# Substitutions in a minibinder against a DUF2958 domain-containing protein

The target is a DUF2958 domain-containing protein.

Target sequence: MKLLPKKTREELPPLYSQDGKGGKQVAYVKLFTPDSNFTYWITEGGPIQDEQGKVVDFHLFALVEGFTRELGYVSLNELEEVLGPMGLPIERDLYWKPKTLAEIAPELFKDE

Starting binder sequence: MSLLQRAVEEAVEKKLKELPLTEEQKEKIREIVRKGGGSKDEDKVREARLEILRFLQEEVPGLAMGLFFILSSAIHRARHAVRKAQ

Backbone model:
């Protein structure tokens, strides 16, 4: 099973399209480590192209909890290679229903 | 040194100052970033990110995923900022 199926990738807002929206951004996908404590709430995604225009990666914008709770960018190709301490790959929460970042982490968006 | 490479190195340095790593570990990450983080070749940038991840997994396995996220995101942000300005 692919971590992010093609349909899921196509339905994500493009990278940078929600800049400035803060806690109003919607997380459409939740990824998690089944054998540790990392969670990725994905709000955007888009292809990364080489100099010839060939797609070589797909990057995501996410709220990530683990070391800290922080917004940032991750590579889908790299997430597909990650194994946790028990050797388990990252998984997609198949029961996830979209929520705003403010609903997930209200403490990060109190002043909005 | 290119504008892209300089921007990436500066962004990574800002994060490195705050991270719980030894100065030797920070210097190794600086070397990896100097080698490929500001390349126009996306494969070299990906190689640099993966080299950082492997280094962190070896040196600080309990923190590797979190520190990698912080550093790789800084690289992405810096590269985007330069390309957007052009």

All structures and binding effects described here are computed, and only experiments could confirm them.

## Step 1: Leu63 to Trp

Changing binder Leu63 to Trp leaves predicted binding about the same. In helix 4, either side chain rests against target Phe67, and binder Phe69 picks up a contact with target Leu71. The larger ring finds no new partner of its own, so the parent sequence, the best design so far, keeps Leu63.

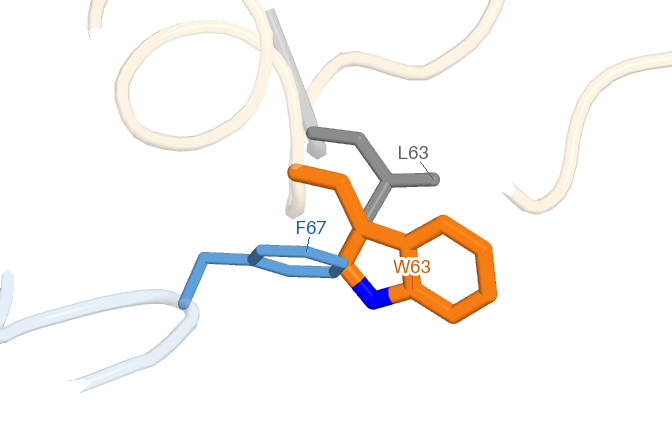
Binder Leu63 to Trp beside target Phe67, with the old side chain in gray, the new one in orange and the target in blue. In every panel, a dashed line is a polar contact in that particular model; the text goes by what most predictions agree on, which may be fewer bonds.

## Step 2: Phe69 to Tyr

Binder Phe69 to Tyr is predicted to weaken binding greatly. This helix 4 phenylalanine lies against target Val64, Glu70, Gly72 and Val74. Tyrosine keeps the valines and reaches target Phe38 but leaves Glu70 and Gly72, while binder Ser73 also loses its contact with target Gly72.

A plausible reading is that this largely nonpolar patch accommodates the hydroxyl poorly, displacing the ring. New hydrogen bonds elsewhere, including binder Ser72 to target Glu78, apparently do not compensate. Phe69 stays.

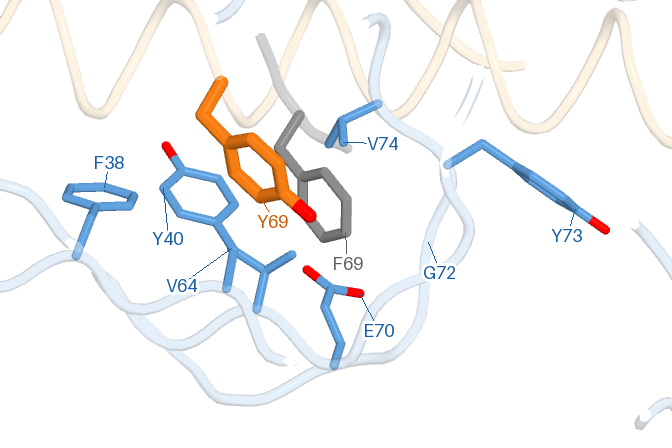
Binder Phe69 to Tyr, with target Phe38, Val64, Glu70, Gly72 and Val74.

## Step 3: Phe69 to Ser

Changing binder Phe69 to Ser gives a poorer predicted binder. Serine only grazes target Phe38 and Val64, and binder Ser73 loses its hydrogen bond to the backbone of target Tyr73. The small polar side chain probably leaves unfilled the hydrophobic space that the ring occupies. The substitution is dropped.

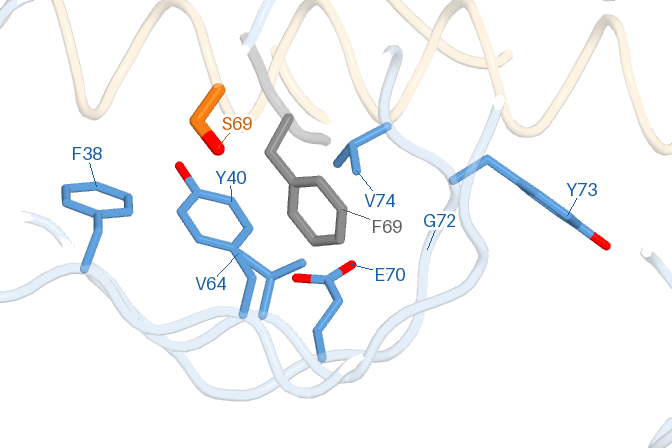
Binder Phe69 to Ser among target Phe38, Val64, Glu70, Gly72 and Val74.

## Step 4: Leu67 to Tyr

The predicted effect of binder Leu67 to Tyr is neutral. Leucine, in helix 4, touches target Phe67, whereas tyrosine has no stable partner, and binder Ile70 loses its contact with that ring too. This suggests that the packing around this target loop has some slack. Leu67 is retained.

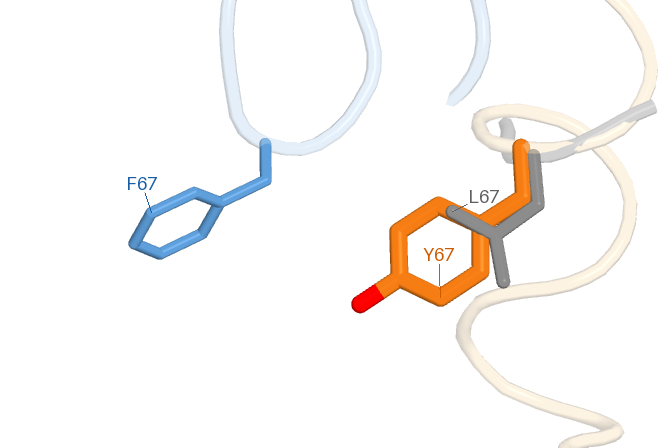
Binder Leu67 to Tyr, shown with target Phe67.

## Step 5: Leu50 to Tyr

With Leu50 changed to Tyr, the binder is predicted to bind about as well as the parent sequence. The helix 3 leucine sits against target Glu78. Tyrosine keeps that contact and also touches and hydrogen-bonds to target Glu81. The new bond may only repay the cost of taking water away from both groups. Tyr50 is not carried forward.

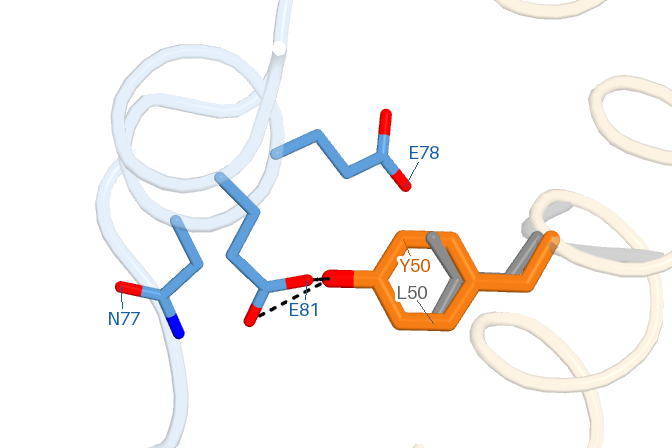
Binder Leu50 to Tyr near target Asn77, Glu78 and Glu81.

## Step 6: Arg77 to Phe

Binder Arg77 to Phe has a strongly negative predicted effect. From helix 4, arginine lies along target Tyr73 and donates a hydrogen bond to the backbone of target Leu71. Phenylalanine still meets the tyrosine but has no side-chain donor, and the salt bridge from binder Lys15 to target Glu70 also disappears. The lost backbone bond is a likely cause, since ring contact alone seems unable to replace what arginine offers. Arg77 stays.

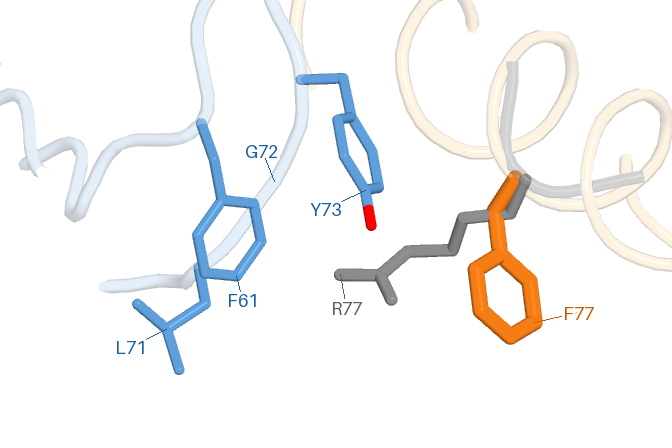
Binder Arg77 to Phe, with target Phe61, Leu71, Gly72 and Tyr73.

## Step 7: Ser73 to Asp

Binder Ser73 to Asp is predicted to strengthen binding. Both residues, in helix 4, touch target Gly72 and hydrogen-bond to the backbone of target Tyr73. Elsewhere, binder Arg49 gains a hydrogen bond to target His59, while binder Lys15 and Phe69 lose target Glu70 and binder Ile70 loses target Phe67.

These contacts do not clearly explain the gain, although the longer side chain may place an acceptor oxygen better against the target strand. Asp73 enters the parent sequence.

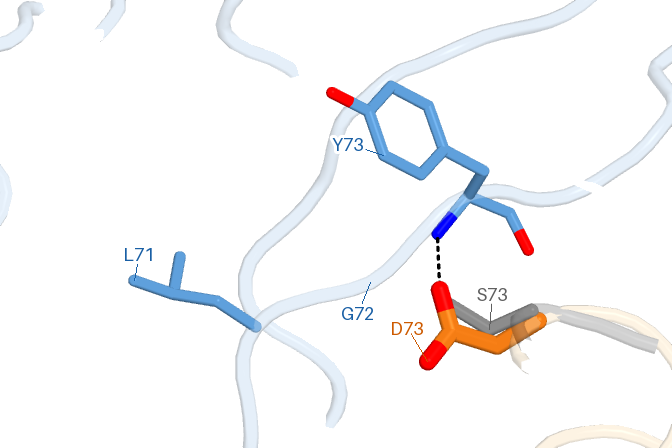
Binder Ser73 to Asp alongside target Leu71, Gly72 and Tyr73.

## Step 8: Asp43 to Asn

Changing binder Asp43 to Asn yields a better predicted binder. Aspartate in helix 3 only brushes target Val56, while asparagine settles against it, with no other contacts changing. The closer fit to this strand residue may account for the improvement. Asn43 is carried forward with Asp73.

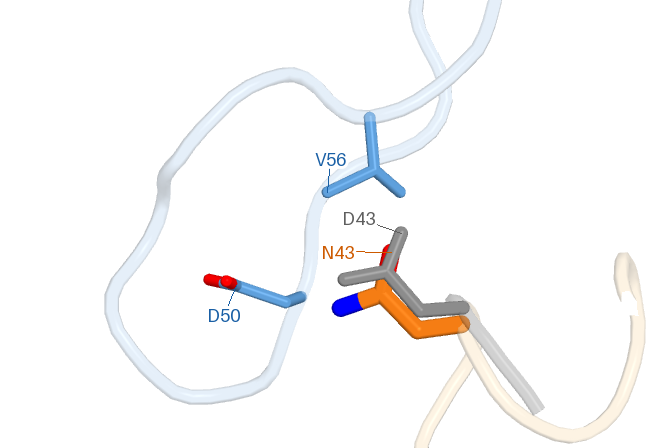
Binder Asp43 to Asn near target Asp50 and Val56.

## Step 9: Asn43 to Glu

Binder Asn43 to Glu makes no appreciable difference to predicted binding. Glutamate maintains the contact with target Val56, and binder Arg46 gains a salt bridge to target Glu81. Since a negative charge returns without an evident penalty, reaching Val56 seems a better explanation of the previous step than removing charge. The parent sequence keeps Asn43.

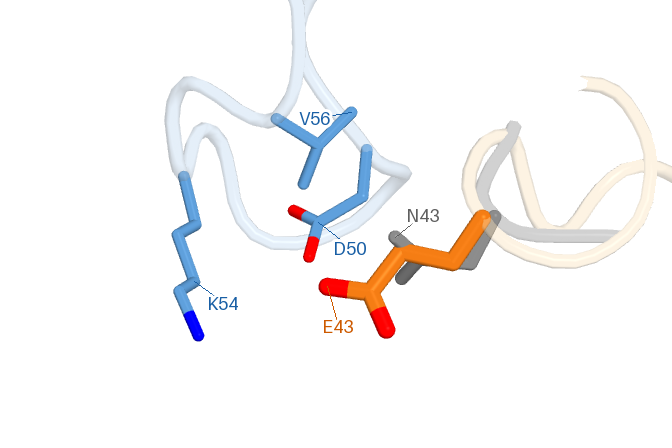
Binder Asn43 to Glu, with target Asp50, Lys54 and Val56.

## Step 10: His76 to Tyr

The binder is predicted to bind worse with His76 changed to Tyr. This helix 4 histidine nestles among target Tyr16, His59 and Tyr73, hydrogen-bonding to Tyr16 and His59. Tyrosine keeps the same neighbors but loses the bond to His59. Binder Asn43 also comes off target Val56, although binder His80 gains a hydrogen bond to target Tyr16.

The compact imidazole, with its two nitrogens, probably bridges these polar partners in a way the longer phenol cannot. His76 is retained.

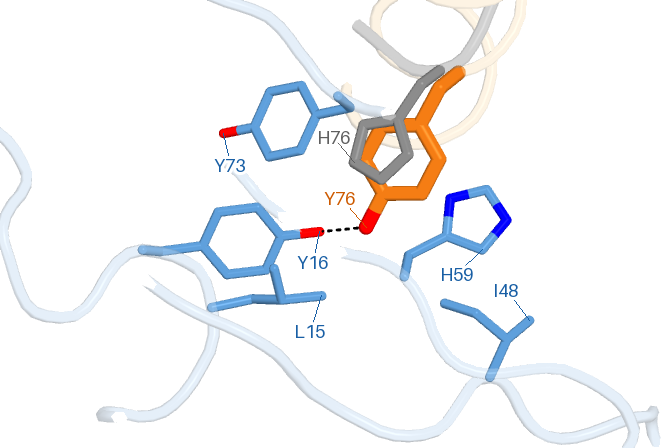
Binder His76 to Tyr among target Tyr16, His59 and Tyr73.

## Step 11: Phe68 to Ser

For binder Phe68 to Ser, the predicted effect is positive. The helix 4 phenylalanine presses against target Glu78, which serine hardly reaches. Binder Leu53 now meets target Glu78 and Glu81, and binder Glu42 meets target Gln49. In exchange, binder Arg49 loses its bonds to target Asp57 and His59, and binder His76 loses its packing against target Tyr16.

A bulky nonpolar ring may be a poor neighbor for this glutamate, and removing it could let helix 3 settle against the target's acidic helix. Ser68 joins the parent sequence.

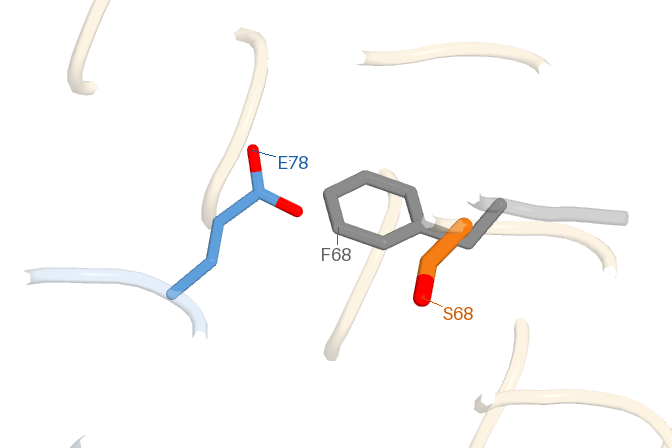
Binder Phe68 to Ser beside target Glu78.

## Step 12: Leu63 to Arg

Predicted binding is essentially unchanged by binder Leu63 to Arg. Arginine gives up the leucine's contact with target Phe67 without finding a lasting replacement, and binder Leu67 and Ile70 also part from that ring. As in step 4, this hydrophobic cluster appears to contribute little. Leu63 stays.

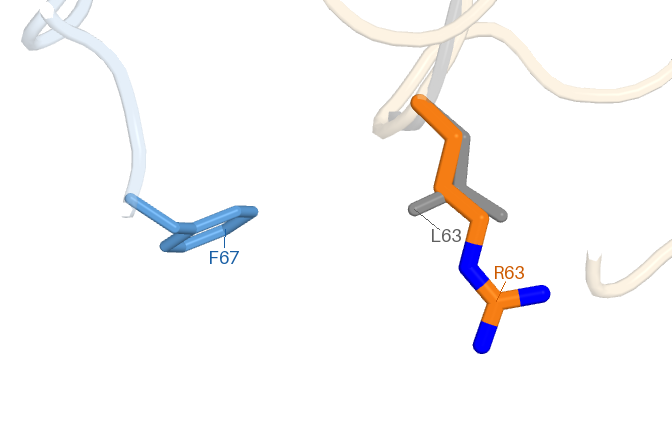
Binder Leu63 to Arg, shown with target Phe67.

## Step 13: Met65 to Ala

Binder Met65 to Ala is neutral in the prediction. Methionine extends from helix 4 to target Thr33, Phe38 and Val82, while alanine touches only Phe38. At target Glu78, a hydrogen bond from binder Ser68 appears and the salt bridge from binder Arg49 is lost. Either the long side chain adds little or these changes offset each other. The parent sequence keeps Met65.

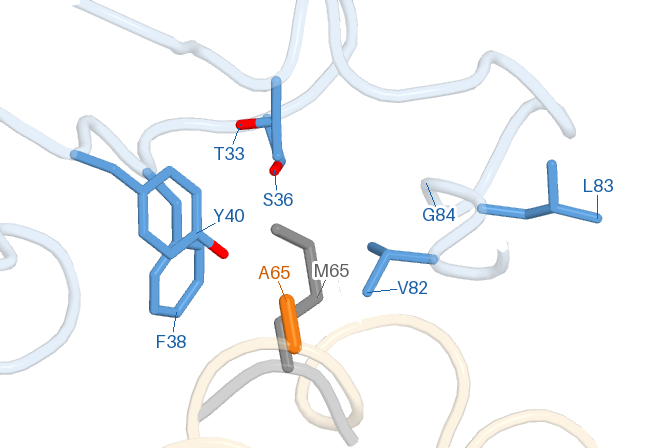
Binder Met65 to Ala, with target Thr33, Phe38, Val82 and their neighbors.

## Step 14: Arg49 to Lys

Changing binder Arg49 to Lys gives a comparable predicted binder. Both helix 3 side chains lie against target Glu78, but only arginine forms a salt bridge with it. Binder Arg54 and Gln57 gain contacts with target Glu81 and Val82, respectively. The salt bridge looks dispensable, perhaps because water competes for the charges. Lys49 is not adopted.

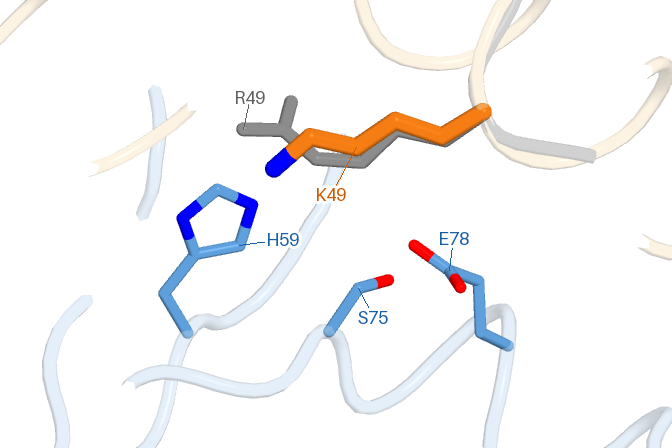
Binder Arg49 to Lys near target His59, Ser75 and Glu78.

## Step 15: Asp73 to Asn

Binder Asp73 to Asn is predicted neither to strengthen nor to weaken binding. Asparagine preserves the contact with target Gly72 and the hydrogen bond to the backbone of target Tyr73. Binder Phe69 regains target Glu70, while binder Leu50 loses target Glu81. The advantage over serine therefore seems to come from the shape and acceptor oxygen that Asp and Asn share, rather than from charge. Asp73 stays.

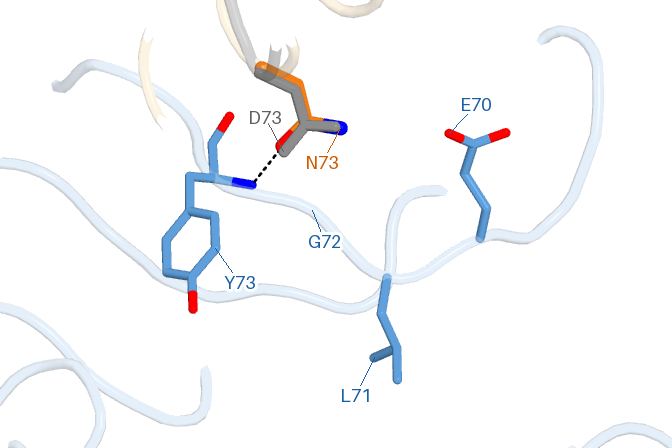
Binder Asp73 to Asn alongside target Glu70, Leu71, Gly72 and Tyr73.

## Step 16: Arg49 to His

Binder Arg49 to His leaves predicted binding about level. Histidine replaces the salt bridge to target Glu78 with a hydrogen bond and rests against both Glu78 and target His59. Together with the lysine result, this suggests that several polar side chains can serve here. Arg49 is retained.

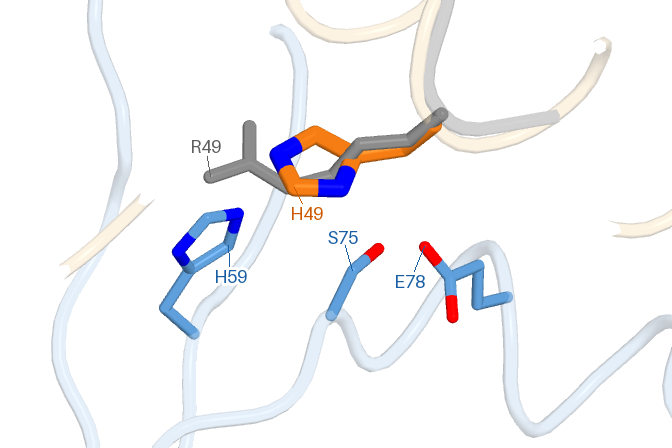
Binder Arg49 to His, with target His59, Ser75 and Glu78.

## The best design and what the predictions favor

The best design combines Asp43 to Asn, Phe68 to Ser and Ser73 to Asp. It is a far better predicted binder than the start, and its interface is modelled with confidence.

Final binder sequence: MSLLQRAVEEAVEKKLKELPLTEEQKEKIREIVRKGGGSKDENKVREARLEILRFLQEEVPGLAMGLSFILSDAIHRARHAVRKAQ

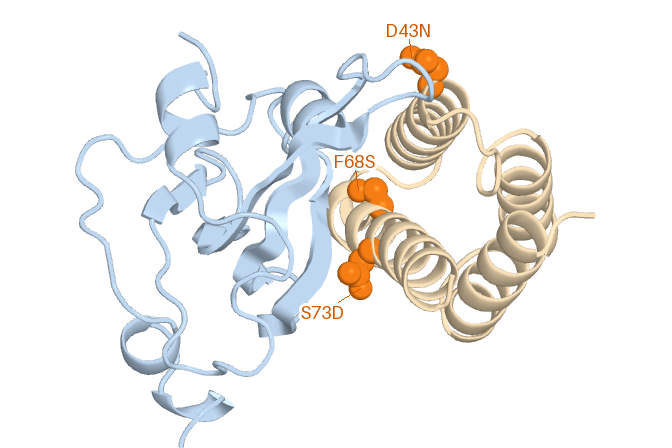
The whole final complex, with the target in pale blue, the binder in pale orange and the substituted binder side chains Asn43, Ser68 and Asp73 as orange spheres.

The predictions place the most sensitive positions on binder helix 4. They favor phenylalanine at 69 against target Val64, Gly72 and Val74, and histidine at 76 bridging target Tyr16 and His59. They also favor hydrogen bonds to the target strand's backbone, from Asp or Asn at binder position 73 to target Tyr73 and from binder Arg77 to target Leu71.

Around that core, they prefer a small polar serine at binder position 68, beside target Glu78, and Asn or Glu at binder position 43, against target Val56. Binder positions 49, 50, 63, 65 and 67 tolerate the substitutions tried, without predicted gain. The choices to avoid in the binder, according to these predictions, are Tyr or Ser at 69, Tyr at 76, and Phe at 68 or 77.